The target is 6-carboxy-5,6,7,8-tetrahydropterin synthase from Macrococcus.

Target sequence: MNPLEHIQQPQQTSYYQKDILLNLSFTFTTTNRIFFPKGKHKDLFNHNYKFDLSIKSPVDTYGLAIDFYQIERDYNEKIAPQLNAPILNESLPEMNTTVENIAYFIWEQFENILDQTSTVQTLTLYETAHHSVSLNKDMMQ

Starting minibinder sequence: RRKKWEKNDEYYRAIIALAEDDLADAKAGNGTPLYPQDYEIEQLEEGLANLRADYREYQAEQRRRQ

The two are predicted to dock like this:
């Protein structure tokens, strides 16, 4: 017996047609050399990064925003390999791979892969559980 | 021409040795004290543990392919 067999598509499939924020979380692990003044450096070995991402998306006539799984597939295929490199410095553009610059890079990568209906609104990148940086759309203008 | 490091046996041995040296320096107070010493030691110990775990998995994969 199928308890859902009697459920049919409603005549009205929408409730509102407004924008919504999609919230996603991602992790990556890499080894990273970070440079400081006076010829100093700090190495983070096999370091676990986490980031939270908010994307503004329209909601369609079926009540659907952009597909979370498609965003996750795009990340895994197009962005994650650059972040999960054996040595981050070799994979990313020529820059000091600080948590700030990595956040800028991730923001730009998502803006490049999202369709024209969706935009990145916020990004928070955690270097540790207690230390993080955040970007929002006003900052990236 | 410069080659990027790949996760092979040479990579793991080299990166683990570097992490071990950095940890020893931090414990001795000879590191680059950009952060509190306790924090630096904790980060290096965690990173080294993660590297060693990753290396064990790599070694297990190599044995399975033999």
């Amino acid at each position: 017996m199928n308890p859902l067999e009697h459920i049919q598509q409603p005549q009205q499939t929408s409730y509102y047609q407004k924008d919504i924020l999609l919230n996603l979380s991602f992790t990556f692990t890499t080894t990273n050399r970070i440079f400081f003044p006076k010829g100093k450096h700090k190495d983070l070995f096999n370091h676990n990064y986490k980031f939270d991402l908010s994307i503004k998306s329209p909601v369609d006539t079926y009540g659907l925003a952009i597909d979370f799984y498609q965003i996750e597939r795009d990340y895994n295929e197009k962005i994650a390999p650059q972040l999960n490199a054996p040595i981050l410095n070799e994979s990313l553009p020529e820059m000091n791979t600080t948590v700030e610059n990595i956040a800028y890079f991730i923001w730009e990568q998502f803006e490049n892969i999202l369709d024209q209906t969706s935009t990145v609104q916020t990004l928070t990148l955690y270097e540790t559980a207690h230390h993080s940086v955040s970007l929002n759309k006003d900052m990236m203008q | 021409r410069r080659k990027k490091w790949e996760k092979n046996d040479e990579y793991y041995r080299a990166i683990i040795a570097l992490a071990e040296d950095d940890l020893a320096d931090a414990k001795a107070g000879n590191g680059t004290p950009l952060y509190p010493q306790d924090y630096e030691i904790e980060q290096l110990e965690e990173g080294l543990a993660n590297l060693r775990a990753d290396y064990r998995e790599y070694q297990a994969e190599q044995r399975r392919r033999q």

All structures and binding effects described here are computed by a model rather than measured.

## Trial 1: positions 5 and 54

The binder changes W to F at position 5 and D to E at position 54, and computed binding goes down sharply. In the starting design, loop residue W5 rests against target I87 and hydrogen-bonds through its backbone to target E90, while D54, in helix 2, grazes target N46. Both substitutions are conservative, yet the variant cannot be placed reliably. The starting design remains the current lead.

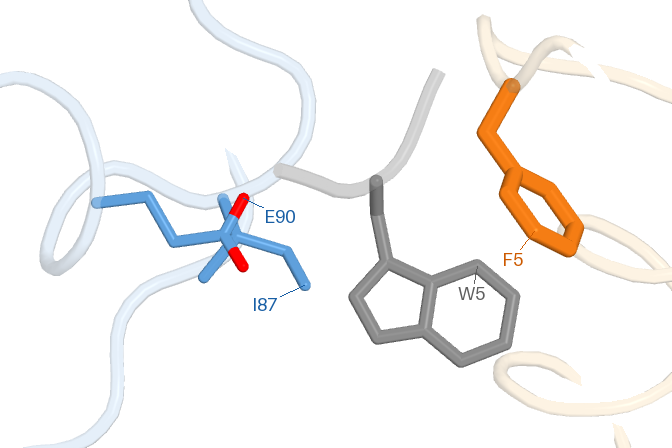
W to F at position 5, overlaid on the earlier pose, with the old side chain gray, the new one orange, and target I87 and E90 blue. These views use one predicted model apiece and draw its polar contacts as dashes; the description keeps to bonds found in a majority of the models.

## Trial 2: positions 44 and 51

L to W at position 44 and L to Y at position 51 give a far poorer predicted binder. Both helix 2 leucines lie against target F45, and L51 also meets target N46. Aromatic rings may be too bulky here, though there is no dependable pose to confirm it.

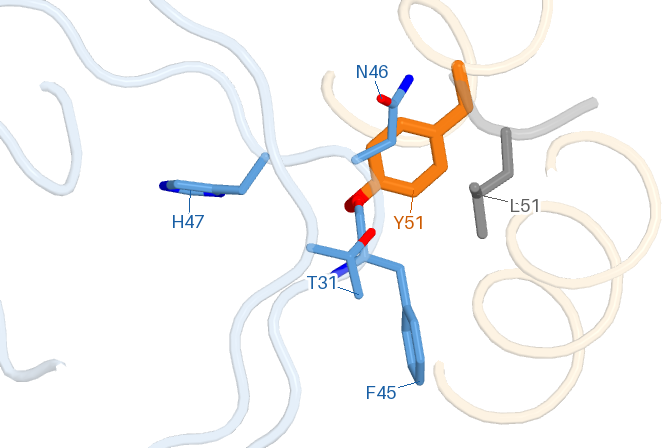
L to Y at position 51, beside target F45 and N46.

## Trial 3: positions 5 and 34

With W to K at position 5 and L to M at position 34, the variant is far inferior by the score. M34 keeps the leucine's contact with target F36, but K5 loses the tryptophan's packing against target I87. The binder shifts, and its K4 leaves target E90. Losing the broad hydrophobic ring is a plausible cause.

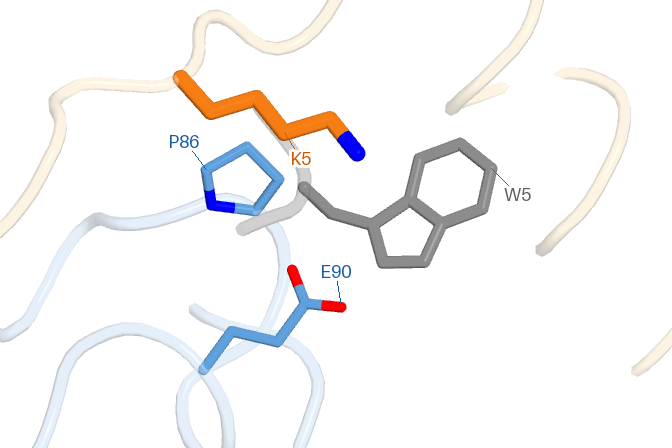
W to K at position 5 near target P86 and E90, with the old binder overlaid on the new pose.

## Trial 4: positions 32 and 35

Combining T to D at position 32 with Y to F at position 35 is expected to reduce affinity. In the binder's central loop, T32 brushes target H41 and Y35 leans on target K42. Neither replacement holds a lasting contact, and helix 2 loses some interactions with target F45 and N46.

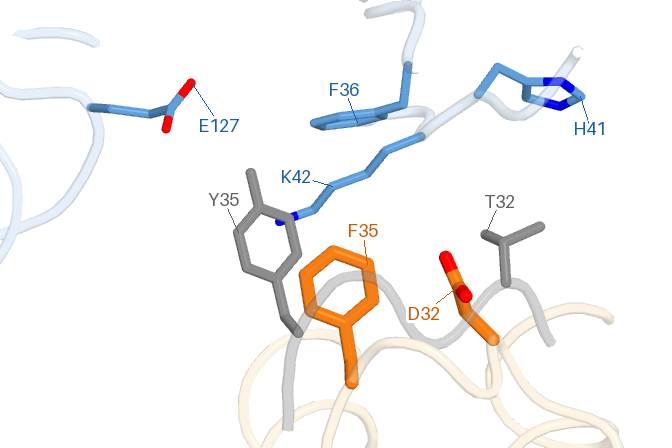
T to D at position 32 and Y to F at position 35, near target H41 and K42.

## Trial 5: positions 19 and 47

A to E at position 19 and G to V at position 47 send computed binding steeply down. Both small residues face target F45, from different helices. The variant has no trustworthy pose, but larger side chains might crowd that ring, and burying a glutamate is generally costly.

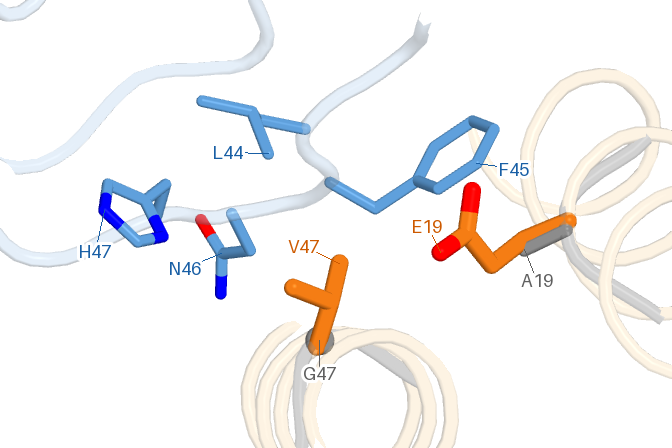
A to E at position 19 and G to V at position 47, overlaid near target F45 and N46.

## Trial 6: positions 11 and 35

This trial pairs Y to E at position 11 with Y to R at position 35, producing a much poorer predicted binder. Y11, in helix 1, covers target P86 and I87 and hydrogen-bonds to the proline's backbone. Glutamate would suit that nonpolar surface poorly, and arginine might repel target K42, although the new contacts are uncertain.

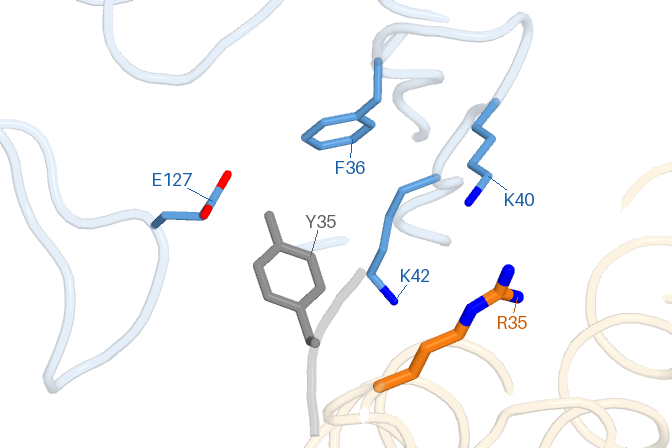
Y to R at position 35, overlaid near target F36, K40 and K42.

## Trial 7: positions 4 and 11

K to Y at position 4 and Y to M at position 11 are together expected to reduce affinity greatly. Binder K4 lies along target E90 and hydrogen-bonds to its backbone. No convincing pose emerges for the variant, but methionine lacks the hydroxyl that lets Y11 bond to target P86, which may contribute.

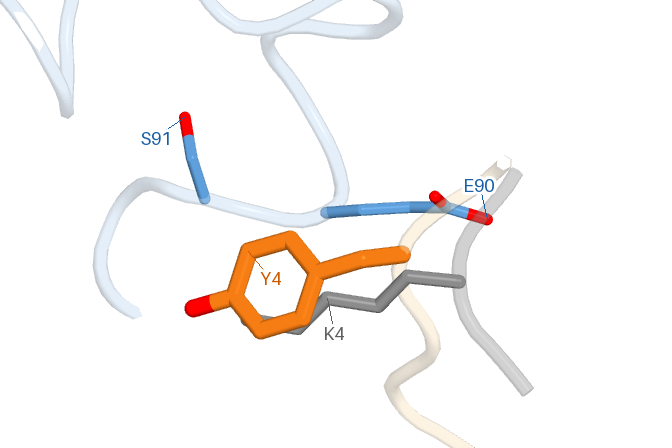
K to Y at position 4, beside target E90 and S91.

## Trial 8: positions 19 and 44

After A to Y at position 19 and L to K at position 44, computed binding goes far down. Both original residues offer nonpolar surface to target F45. Added bulk and charge probably spoil that fit, though the variant's position is unresolved.

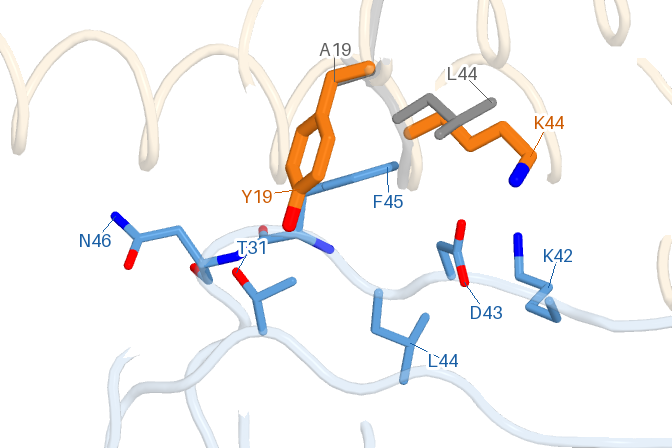
A to Y at position 19 and L to K at position 44, overlaid around target F45.

## Trial 9: positions 5 and 19

Substituting W to N at position 5 and A to I at position 19 leaves the design far inferior by the score. Asparagine offers target I87 little hydrophobic surface, and branched isoleucine may crowd target F45. Without a reliable pose, both explanations remain tentative.

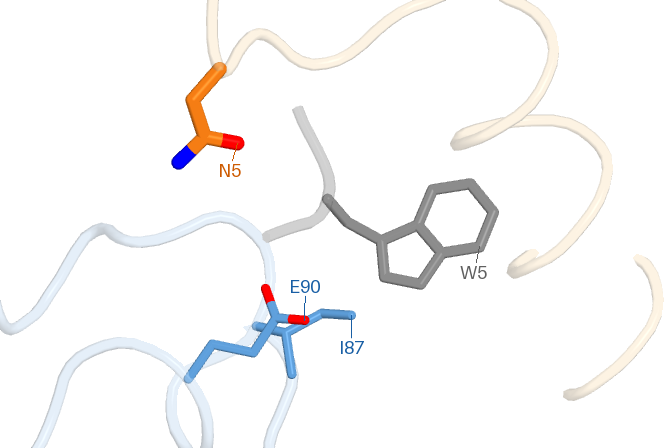
W to N at position 5, overlaid near target I87 and E90.

## Trial 10: positions 6 and 22

With E to K at position 6 and D to Q at position 22, computed binding goes up. Binder D22 places a negative charge close to target D43. Neutral Q22 instead hydrogen-bonds to that residue's backbone while still touching target F45. Position 6 only grazes target P86 either way, so relief of repulsion is the likelier explanation, though it is not tested alone.

Elsewhere, binder K7 gains hydrogen bonds to the backbones of target T29 and N84, and binder Y11 to target T31, while binder K4 and W5 let go of target E90. Both substitutions enter the current lead.

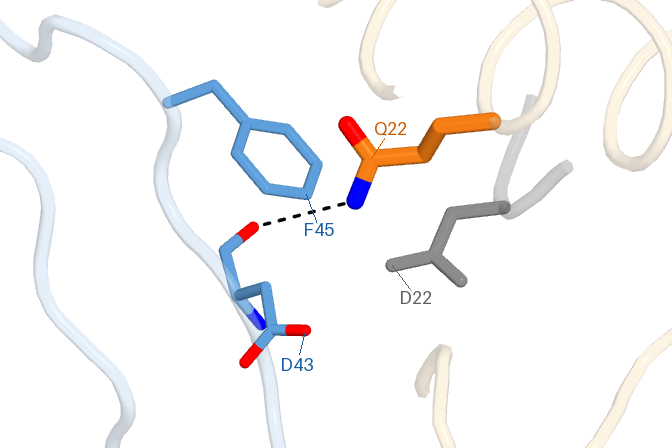
D to Q at position 22, beside target D43 and F45.

## Trial 11: positions 5 and 11

W to F at position 5 and Y to Q at position 11 make a far poorer predicted binder than the current lead. There, W5 touches target I87, and Y11 hydrogen-bonds to target T31 and P86. The variant cannot be positioned with confidence, suggesting that one or both replacements fail to fill these roles.

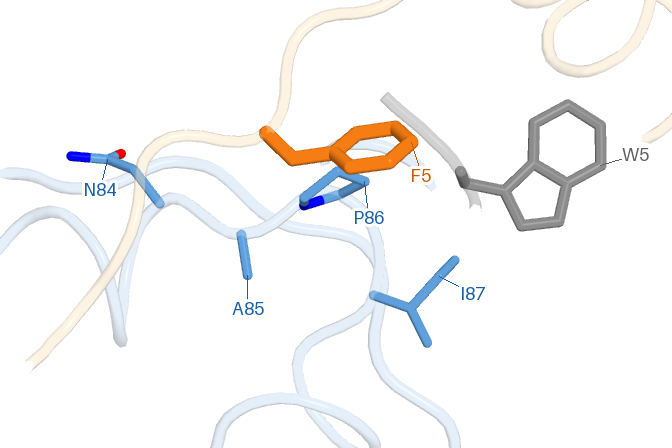
W to F at position 5, overlaid near target P86 and I87.

## Trial 12: positions 15 and 54

The pair I to M at position 15 and D to S at position 54 is expected to enhance affinity. In the current lead, I15 touches target N46, whereas M15 reaches target T31, F45 and I87. Its longer, flexible side chain may bridge the hydrophobic patches better. S54 retains the aspartate's hydrogen bond to target N46 without the charge.

Binder Q22 now bonds to the side chain of target D43, binder L44 regains target F45, and the backbone of binder N50 bonds to target N46 again. Both substitutions are carried forward.

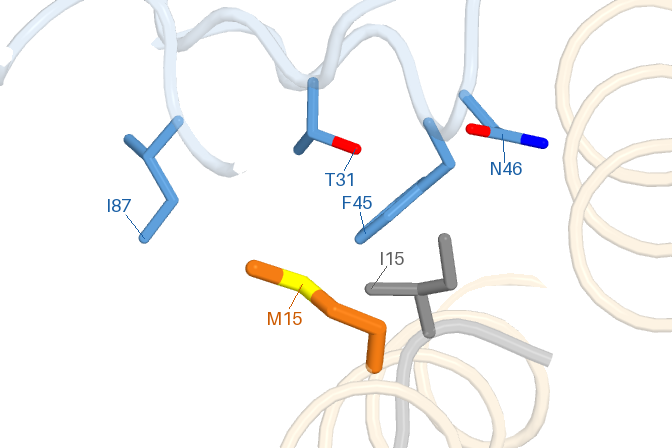
I to M at position 15, among target T31, F45, N46 and I87.

## Trial 13: positions 18 and 22

L to V at position 18 and Q to I at position 22 take computed binding down sharply. Both positions still touch target F45, but isoleucine's side chain cannot hydrogen-bond to target D43. The binder moves, separating its M15 from target T31 and I87, and its L34 from target F36. Position 22 may need polarity as well as packing.

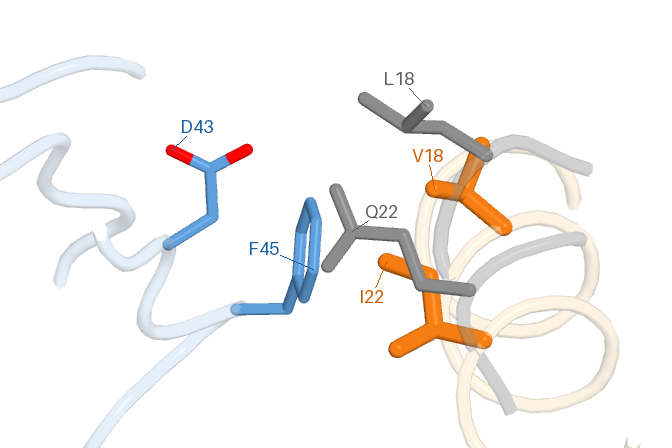
L to V at position 18 and Q to I at position 22, beside target D43 and F45.

## Trial 14: positions 4 and 51

A variant carrying K to N at position 4 and L to S at position 51 is inferior by the score. K4, back against target E90 in the current lead, gives way to an asparagine with no stable partner. S51 trades leucine's packing against target F45 and N46 for hydrogen bonds to them, and binder Q22 loses its bond to target D43. The new polar contacts apparently do not repay these losses.

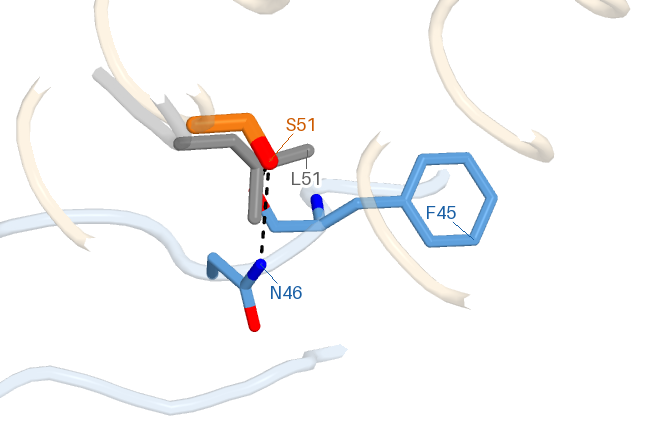
L to S at position 51 near target F45 and N46, with the old binder overlaid on the new pose.

## Trial 15: positions 7 and 33

K to Y at position 7 and P to G at position 33 yield a better predicted binder. Loop residue K7 hydrogen-bonds to the backbone of target N84 and touches target P86. Y7 keeps both interactions, adds a bond to the backbone of target A85, and spreads across target N84 and A85. Its ring and hydroxyl seem well suited to this loop. Position 33 only skims target K40 before and after, although glycine's flexibility could contribute. Both substitutions join the current lead.

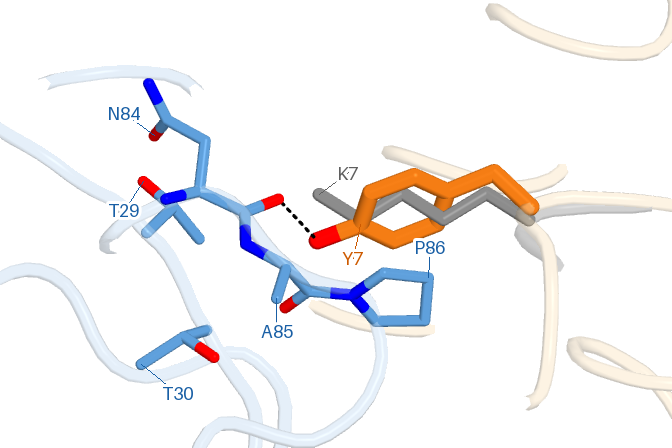
K to Y at position 7, beside target N84, A85 and P86.

## Trial 16: positions 34 and 50

Changing L to Y at position 34 and N to H at position 50 is expected to reduce affinity substantially. Y34 keeps target F36 and gains target P37, but gives up target K40 and K42. H50 loses the asparagine's hydrogen bonds and packing with target N46, and binder K4 and W5 lose their bonds to target E90. Either larger side chain could be unsettling the fit.

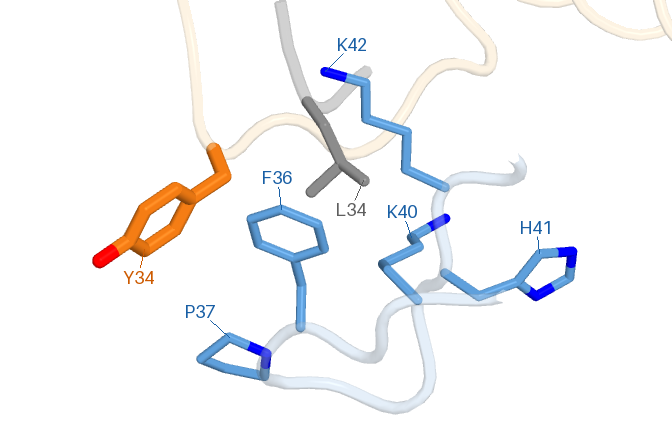
L to Y at position 34, near target F36, P37, K40 and K42.

## Trial 17: positions 18 and 51

With L to Y at position 18 and L to R at position 51, computed binding goes down steeply. Both leucines help enclose target F45. The variant has no credible pose, but a bulky ring or a charge probably fits that enclosure poorly.

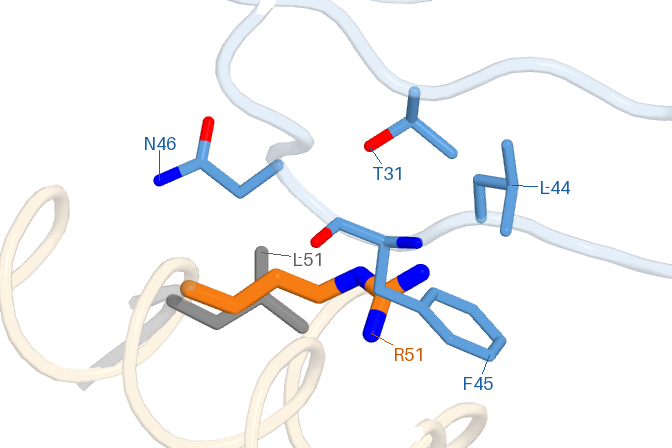
L to R at position 51, overlaid near target F45 and N46.

## What this target wants

The best design comes from trial 15 and is a far better predicted binder than the start. Its new residues are K6, Y7, M15, Q22, G33 and S54.

Final sequence: RRKKWKYNDEYYRAMIALAEDQLADAKAGNGTGLYPQDYEIEQLEEGLANLRASYREYQAEQRRRQ

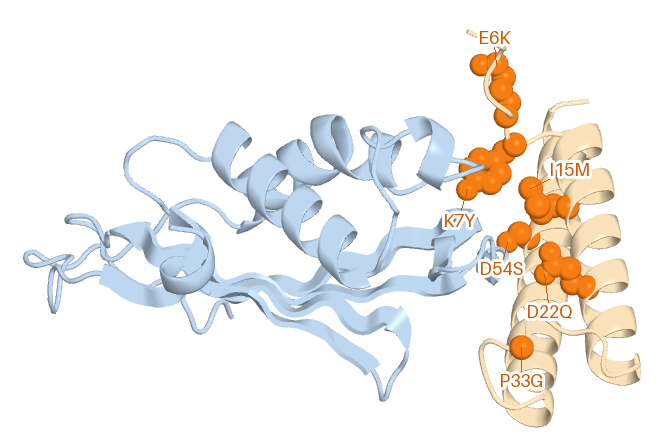
The final complex, with the target pale blue, the binder pale orange, and side chains that differ from the start as orange spheres.

Because every trial pairs two substitutions, preferences at single positions are inferences. The predictions favor a nonpolar enclosure for target F45, built from flexible M15, small A19, and leucines at binder positions 18, 44 and 51. At its rim they favor neutral hydrogen-bonding residues, with binder Q22 facing target D43, and binder N50 and S54 facing target N46.

Along the target's N84 to I87 loop, they favor the binder's aromatic W5, Y7 and Y11, with binder K4 reaching target E90. Binder L34 and Y35 are best retained against the target's F36, K40 and K42 patch. The predictions argue against extra bulk or charge around target F45, a negative charge beside target D43, and replacing binder W5 or Y11.